Side-chain swaps in an antibody Fv designed against UPF0235 protein H0T89_05720

The target was the bacterial UPF0235 protein H0T89_05720. Its site combined a loop running into a strand, neighboring helices and the loops beside them.

Target sequence: MSASGRTCFKRGGDGAITVDILVQPRASRAQIGPLHDGRVKIAVTSPPVDGEANAAVIELVADALGVSKSAVQVVAGLSSRRKTLKISGITVTQLEELVT

Starting Fv: VH: QVQLQESGPGLVKPSETLSVTCTVSGGYINYNRLHVGWIRQPPGKGLEWIGSIDSDRKTYYNPSLKSRVTISVDTSKNQFSLKLSSVTAADTAVYYCARGRAVPRSLSSKDTLIIFIHWGQGTLVTVSS VL: DIQMTQSPSTLSASVGDSVTITCRASQSIYNLLAWYQQKPGKAPKLLIYKASSLQSGVPSRFSGSGSGTEFTLTISSLQPDDFATYYCQQSLGKIITFGQGTKLEIK

Folding the sequences together gives this model.
């Protein structure tokens, strides 16, 4: 874990990692990263309808990390492009490797 | 849940082209850092990588097979395919499709390890007259 | 072309034993090595990547070490489920080679 300039990855007391993201719906293809202004950019192809965008983000992140969809939750920003994910069963290193 | 399924003829005649298609359900085949590939295993023998395609559609082939191999992607069907031309009995194997990602050596390095996380169950292709 | 050589080819052991499988690369691959487990009739399963990082869902009795040209997979306190064939894999330059495999058999 980089010590300076990054505030988007936080380990909680239950061992899960929270990550601040910025969602771009209606993208031409799905993308994870890069880190932008303290948030991980996540592009999805779905329309900007809250439920569809949230589901697409969960599916993409779970797919890329090799975890179940139930391990990935949107815990803040349900109707905002600025969201927070809670992810179980991974390390900070695994997430850093994915988003750089 | 991501699932991969191979499909294609189980029997191919010598000198013809072996063709296998991998259908991916429950996941993407078109996002950054994604790698998809083909690995084969002759009966009772070890694993042999055939080739891969990265998220920018760049292909990489086993040098020993390169002249005979084509890998392609159809994003509209969420499929990728293998063609191996001019087959002989030595090409009889279980053919696996696999999906994974590139993992950097370090956060600042261009060197990567390609890992395969999701695999199909494999399909036996026999080359016989 | 980078060649990967595993030893031993076959290893016999009992439940509860600890075993070590080695993998040697023909040139330095830094830490860019993965280990896979394969049971008969099944696809390979990723165990370890970047020499020592444990894949999600893999039991902690599996561990990996090494860098450069020499790598080991260690399985402590063997369980019945661990009797399988193990492969190392490198991908430097995005050209992939597997080791020839090590079959771990019940003694």
């Amino acid at each position: 874990m980089s010590a300076s300039g990054r505030t988007c990855f936080k380990r909680g007391g239950d061992g899960a990692i929270t990550v601040d993201i910025l969602v771009q719906p209606r993208a031409s293809r799905a993308q994870i990263g890069p880190l932008h202004d303290g948030r991980v950019k996540i592009a999805v192809t779905s329309p900007p309808v809250d439920g569809e965008a949230n589901a697409a983000v969960i599916e993409l992140v779970a797919d890329a990390l090799g975890v179940s969809k139930s391990a990935v939750q949107v815990v803040a920003g349900l109707s905002s492009r600025r969201k927070t994910l809670k992810i179980s069963g991974i390390t900070v290193t695994q997430l850093e490797e994915l988003v750089t | 849940q991501v699932q991969l399924q191979e499909s294609g003829p189980g029997l191919v005649k010598p000198s013809e082209t072996l063709s296998v298609t991998c259908t991916v359900s429950g996941g993407y085949i078109n996002y950054n850092r994604l790698h998809v590939g083909w690995i084969r295993q002759p009966p009772g023998k070890g694993l042999e990588w055939i080739g891969s395609i990265d998220s920018d559609r760049k292909t990489y082939y086993n040098p020993s097979l390169k002249s005979r191999v084509t890998i392609s992607v159809d994003t509209s069907k969420n499929q990728f395919s293998l063609k191996l031309s001019s087959v002989t009995a030595a090409d009889t194997a279980v053919y696996y499709c696999a999906r994974g990602r590139a993992v950097p050596r370090s956060l600042s390095s261009k060197d990567t390890l390609i890992i395969f996380i999701h695999w199909g169950q494999g399909t036996l292709v026999t080359v016989s007259s | 072309d980078i060649q990967m050589t595993q030893s031993p080819s076959t290893l016999s052991a009992s439940v509860g034993d600890s075993v070590t499988i080695t993998c040697r690369a023909s040139q330095s691959i830094y830490n860019l090595l993965a280990w896979y487990q394969q049971k008969p009739g099944k696809a390979p399963k990723l165990l370890i990547y970047k020499a020592s990082s444990l894949q999600s869902g893999v039991p902690s009795r599996f561990s990996g070490s090494g860098s450069g040209t020499e790598f080991t997979l260690t399985i402590s306190s063997l369980q019945p489920d661990d009797f399988a064939t193990y492969y190392c894999q490198q991908s430097l330059g995005k050209i992939i080679t597997f080791g020839q495999g090590t079959k771990l058999e019940i003694k």

All structures and effects on binding here are a prediction model's presumably reasonable guesses, not measurements. Residues are numbered sequentially along each chain, and antibody residues are marked VH or VL.

At the start, CDR-H1 lay against target Arg29 to Ile32 and the helix bearing Leu60, Asp63 and Ala64. CDR-H3 met that helix too and, along with CDR-L2, reached target Glu97. Each variant was compared with the baseline, the best design up to that point.

VH Gly27Phe ranked far worse. The glycine had only grazed target Asp63, and with phenylalanine the Fv could not be placed reliably. Perhaps the loop had no room for a ring, or needed a backbone shape that glycine adopts easily.

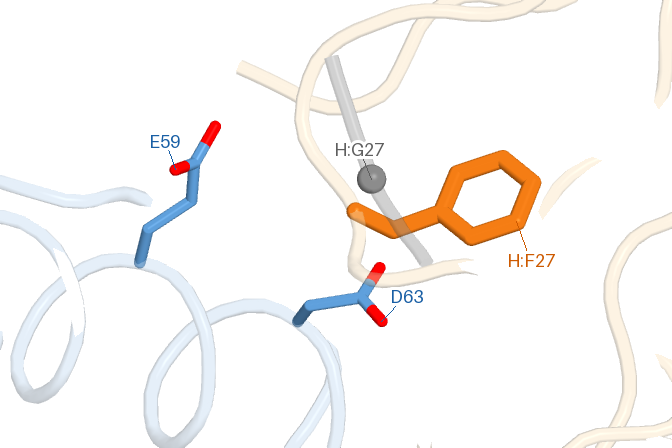
VH Gly27Phe near target Glu59 and Asp63, with the old side chain gray, the new one orange and target residues blue. Here and below, any dashes link polar atoms that lie close in one sampled model; the text goes by what most predictions agree on, which may be fewer bonds.

VH Ser55Thr with VL Ser56Gly left predicted affinity essentially unchanged, and the baseline stayed. The threonine still hydrogen bonded to target Arg29. The glycine gave up the VL serine's hydrogen bond to the backbone of target Gly89, suggesting that this bond was dispensable.

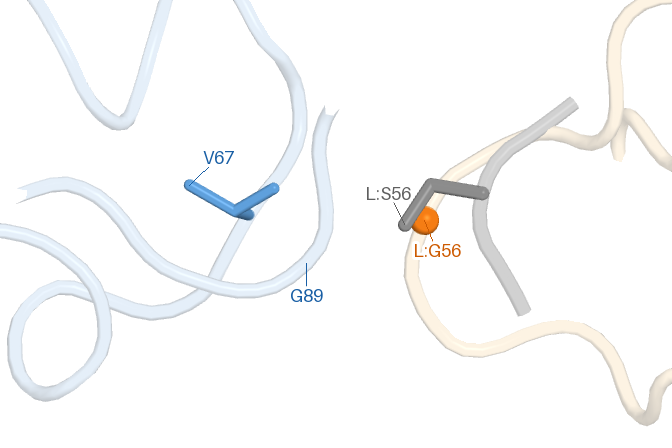
VL Ser56Gly beside target Val67 and Gly89.

VH Arg33Tyr with VH Ser55Val was expected to hurt. The arginine had packed against target Leu98 and Thr100 and bonded to their backbones, whereas tyrosine held only Thr100. Valine rested against target Arg29 without the former backbone hydrogen bond. Either loss could have been responsible.

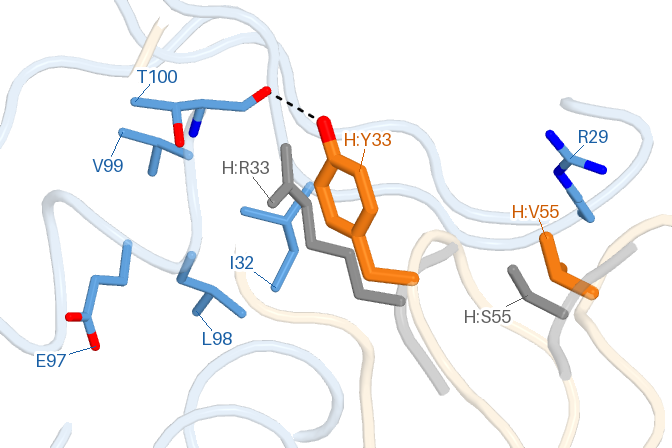
VH Arg33Tyr and VH Ser55Val with target Arg29, Leu98 and Thr100.

VH Asn30Ser with VH Tyr31Asp was strongly disfavored by the calculation, and no dependable complex emerged. The asparagine had leaned on target Arg29, and the tyrosine had covered target Ala30, Leu60 and Ala64. Burying a carboxylate on that nonpolar patch was probably costly, although the serine may have contributed.

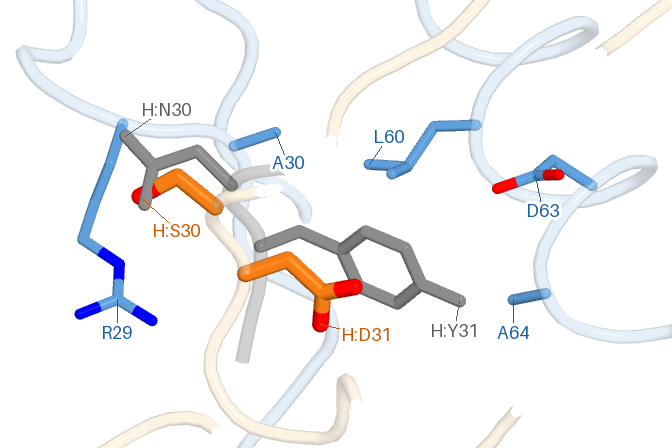
VH Asn30Ser and VH Tyr31Asp with target Arg29, Ala30, Leu60 and Ala64.

VH Tyr31Val decreased predicted affinity. Valine kept the contacts with target Ala30 and Leu60 but fell short of Ala64, so being nonpolar was apparently not enough without the ring's reach.

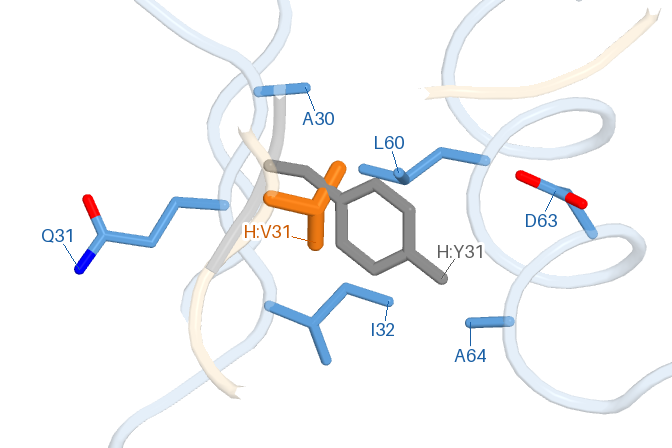
VH Tyr31Val facing target Ala30, Leu60 and Ala64.

VH Gly26Asp with VH Ser55Gly ranked better, and both swaps entered the baseline. Locally little changed: VH position 26 still skimmed target Glu59, and VH position 55 kept its backbone bond to target Arg29. Elsewhere, VH Asn30 and Asn32 gained backbone-to-backbone hydrogen bonds with target Ala30, VH Tyr28 traded a bond to target Asp63 for packing on Thr45, and VH Tyr31 left target Ala64. This reseating of CDR-H1 may explain the gain, but neither swap can be credited alone.

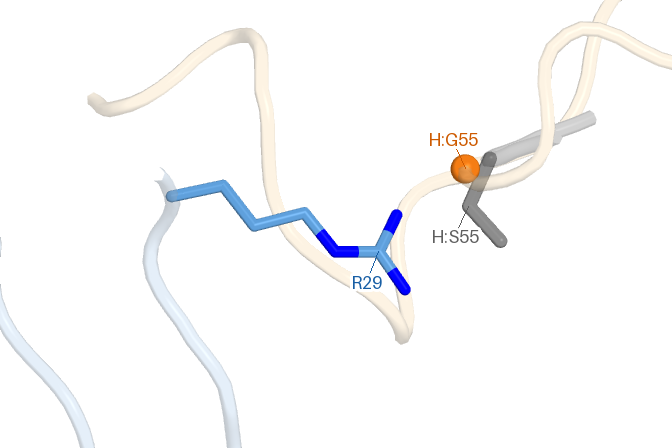
VH Ser55Gly next to target Arg29.

VH Asn32Leu with VH Arg99Glu was predicted to weaken binding greatly, leaving the docking uncertain. Leucine could not reproduce the asparagine's side-chain hydrogen bond to the backbone of target Ile32. Glutamate put a negative charge where arginine had formed a salt bridge with target Asp63. Both were plausible causes.

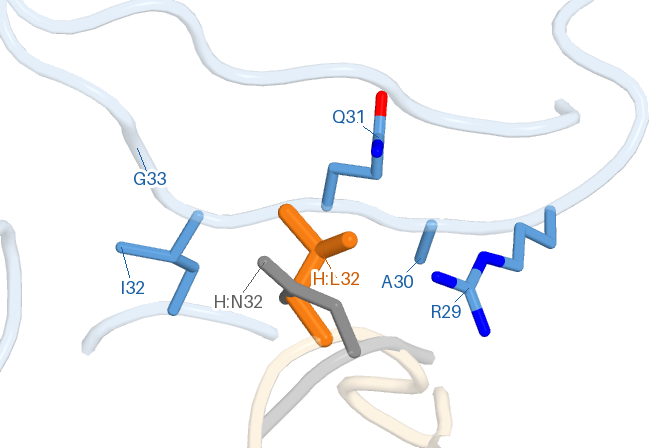
VH Asn32Leu, overlaid on the earlier design's pose, with target Ala30, Gln31 and Ile32.

VH Ile117Leu, in CDR-H3, increased predicted affinity and was carried forward. Both isomers packed against target Gly66, but VH Tyr28 now hydrogen bonded to the backbone of target Thr45. Moving the side-chain branch away from the main chain may have let the Fv settle more comfortably.

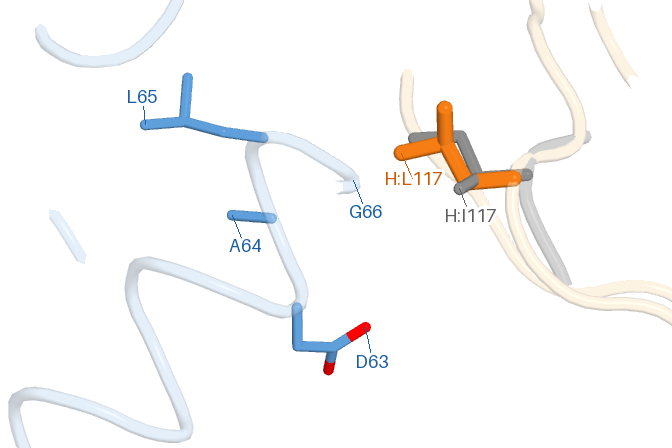
VH Ile117Leu beside target Asp63 through Gly66.

VH Tyr28Phe ranked much worse. Tyrosine had lain against target Ala30, Thr45 and Leu60. Without the hydroxyl, the Thr45 bond vanished and the ring sat on target Glu59, Leu60 and Asp63, while VH His118 lost its hydrogen bonds to Asp63. The hydroxyl seems to have fixed the ring's position.

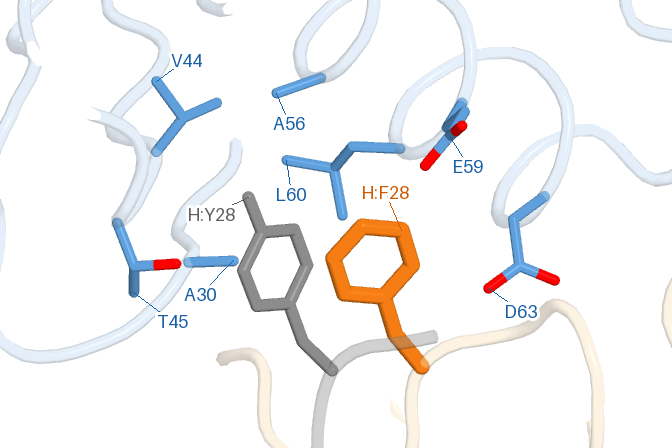
VH Tyr28Phe among target Ala30, Thr45, Glu59, Leu60 and Asp63.

VH Tyr28Ser with VH Leu117Thr was expected to hurt badly. Serine lost the tyrosine's packing and Thr45 bond and merely brushed target Asp63, while threonine no longer held target Gly66. Both side chains were probably too short, though their effects could not be separated.

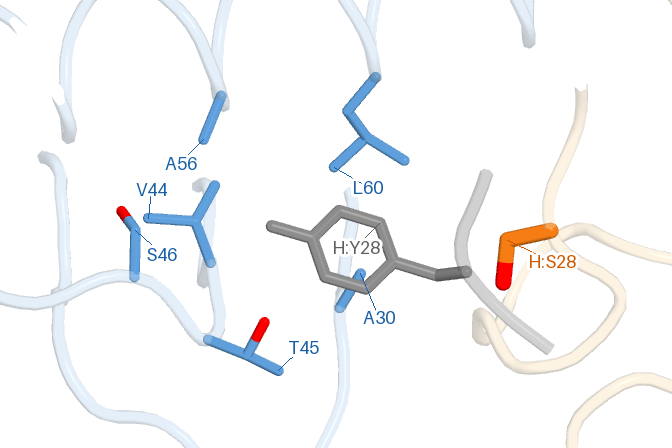
VH Tyr28Ser with target Ala30, Thr45 and Leu60.

VH Tyr31Leu sharply decreased predicted affinity. Leucine kept the tyrosine's packing on target Ala30, Ile32 and Leu60 and added contacts with Arg29 and Gln31, so its own contacts did not explain the result. The cost may have lain elsewhere, as VH Tyr28 lost target Thr45 and VH Val2 lost target Asp63.

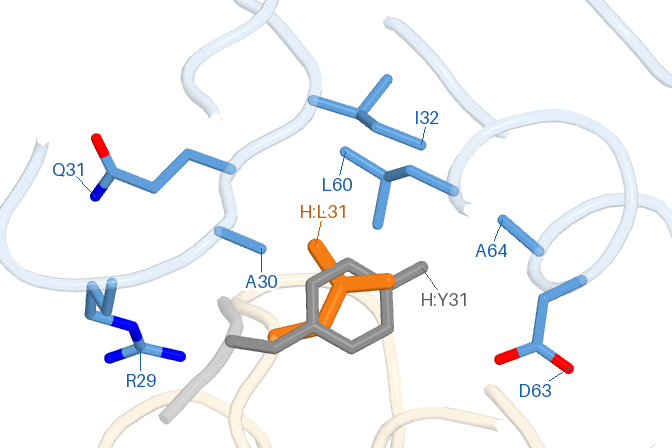
VH Tyr31Leu against target Arg29 through Ile32 and Leu60.

VH Leu107Arg with the framework swap VL Tyr49Phe was disfavored. Leucine had packed against target Glu96 and Glu97, yet arginine made no lasting contact despite its complementary charge. Phenylalanine stayed against target Gln94 but could not hydrogen bond to it as tyrosine had. Either change might have mattered.

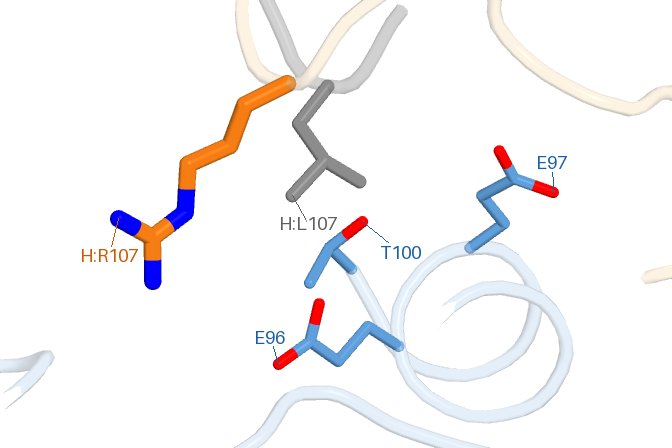
VH Leu107Arg near target Glu96, Glu97 and Thr100.

VL Ser56Phe, in CDR-L2, was predicted to strengthen binding and joined the baseline. By now the serine made only glancing contact with target Gly66, Val67 and Gly89. The ring packed against target Val67, Ala71 and Gly89, presumably burying a nonpolar patch that neither serine nor the earlier glycine could cover.

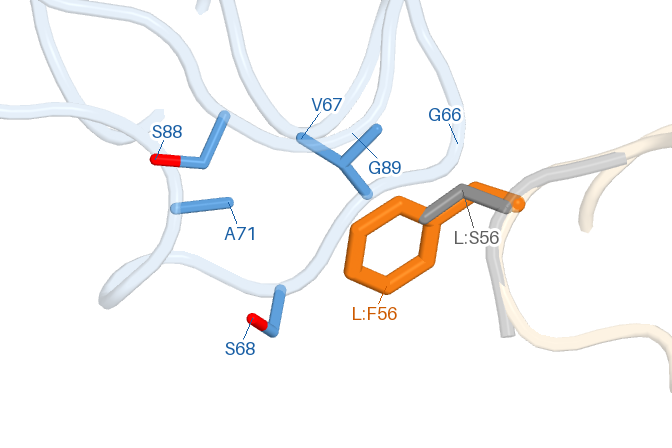
VL Ser56Phe with target Val67, Ala71 and Gly89.

VH Tyr31Phe with VL Tyr49Arg ranked worse. Phenylalanine packed more widely, adding target Gln31, Ile32 and Ala64, but lacked the baseline tyrosine's backbone bond to target Arg29, which also lost its salt bridge with VH Asp56. The VL arginine touched target Gln94 without hydrogen bonding. The extra packing apparently did not repay these polar losses.

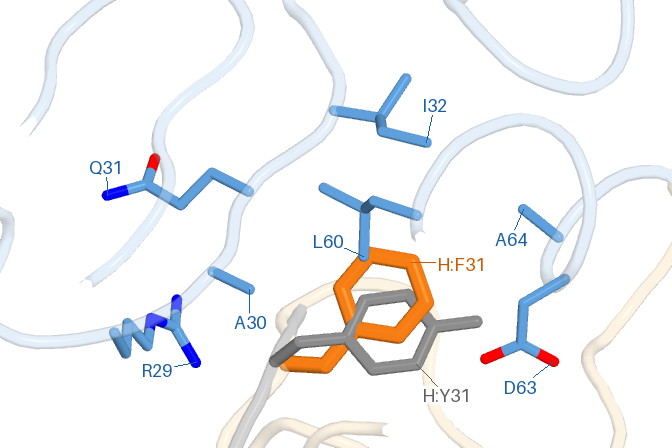
VH Tyr31Phe among target Arg29, Gln31, Ile32, Leu60 and Ala64.

VH Gly27Arg was heavily disfavored. Glycine had scarcely met target Glu59, and although arginine might have paired with that acid, no trustworthy complex resulted. As with phenylalanine, a bulky side chain seemed incompatible with this part of the loop.

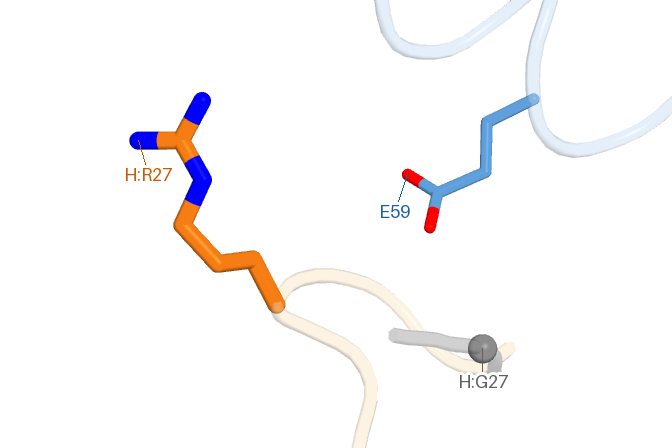
VH Gly27Arg, overlaid on the earlier design's pose, near target Glu59.

VH Arg33Leu with VH Arg101Trp was predicted to weaken binding severely. The arginines had hydrogen bonded to the target backbone, the first at Ile32 and Leu98 and the second at Ala64. Their replacements only packed against those residues, and VH Tyr28 moved from target Thr45 to Asp63. Packing seemed a poor substitute for these long hydrogen-bond donors.

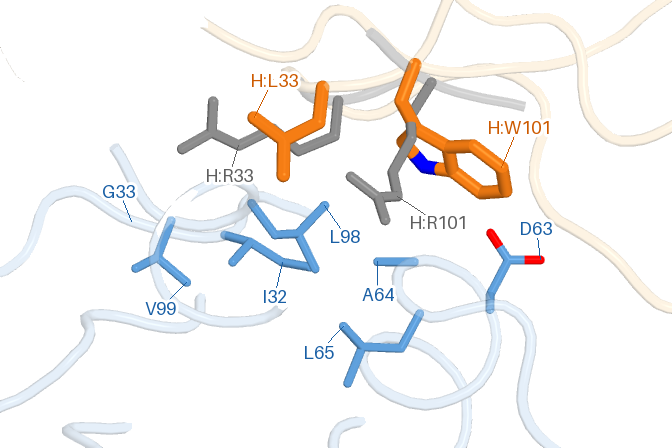
VH Arg33Leu and VH Arg101Trp with target Ile32, Ala64 and Leu98.

VH Arg33Gly with VH Ser106Lys ranked far worse. Glycine removed the bridge between target Ile32 and Leu98, and CDR-H1 also lost hydrogen bonds to target Thr45 and Ala30. Neither residue at VH position 106 engaged the target steadily, so the missing arginine was the likelier cause, though it was not tested alone.

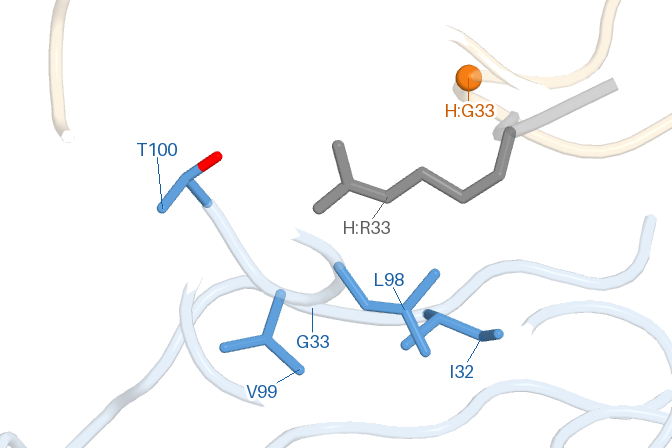
VH Arg33Gly near target Ile32 and Leu98.

VH Leu117Trp greatly decreased predicted affinity. Where leucine had touched only target Gly66, tryptophan also covered Ala64 and Leu65 and bonded to the Asp63 backbone. However, VH Tyr28 lost target Thr45 and VH Asn30 came away from target Arg29, suggesting that the large ring levered CDR-H1 out of place.

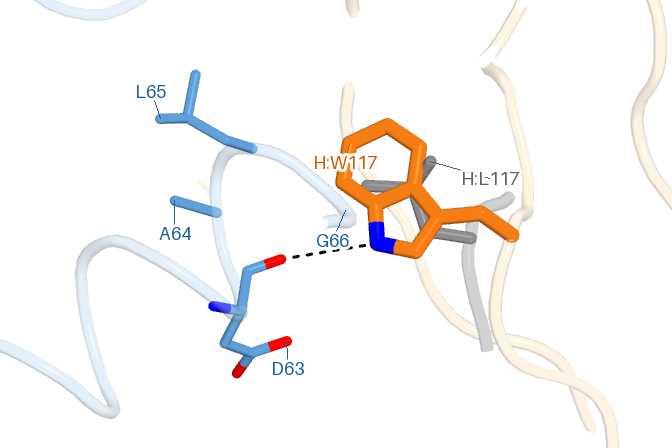
VH Leu117Trp alongside target Asp63, Ala64, Leu65 and Gly66.

The best design overall carried VH Gly26Asp, VH Ser55Gly, VH Ile117Leu and VL Ser56Phe. It ranked far better than the starting Fv, and its interface was predicted with confidence.

Final Fv: VH: QVQLQESGPGLVKPSETLSVTCTVSDGYINYNRLHVGWIRQPPGKGLEWIGSIDGDRKTYYNPSLKSRVTISVDTSKNQFSLKLSSVTAADTAVYYCARGRAVPRSLSSKDTLIIFLHWGQGTLVTVSS VL: DIQMTQSPSTLSASVGDSVTITCRASQSIYNLLAWYQQKPGKAPKLLIYKASSLQFGVPSRFSGSGSGTEFTLTISSLQPDDFATYYCQQSLGKIITFGQGTKLEIK

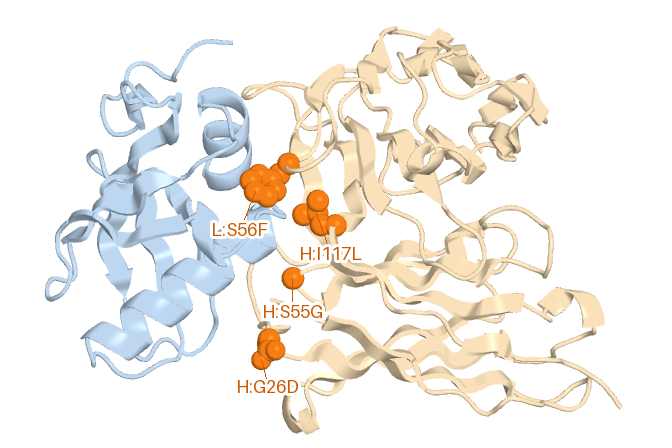
The whole final complex, with the target pale blue, the Fv pale orange and side chains that differ from the start as orange spheres.

Against this target, the predictions favored a precisely seated CDR-H1: glycine at VH 27, tyrosine at VH 28 to reach the backbone of target Thr45, tyrosine at VH 31 over target Ala30 and Leu60, and VH Asn30 and Asn32 pairing with the Ala30 backbone. VH Asp26 and Gly55 were favored as a pair, even though the aspartate sat near the like charge of target Glu59. Combined swaps supported keeping VH Arg33 and Arg101 as donors to the target backbone, VH Arg99 opposite target Asp63, VH Leu107 on target Glu96 and Glu97, and VL Tyr49 at target Gln94.

Beyond these, the predictions favored leucine at VH 117 against target Gly66 and an aromatic ring at VL 56 over target Val67 and Ala71. They disfavored bulk at VH 27, removal of side chains that bond to the target backbone, and added packing that came at the expense of VH Tyr28's hold on target Thr45.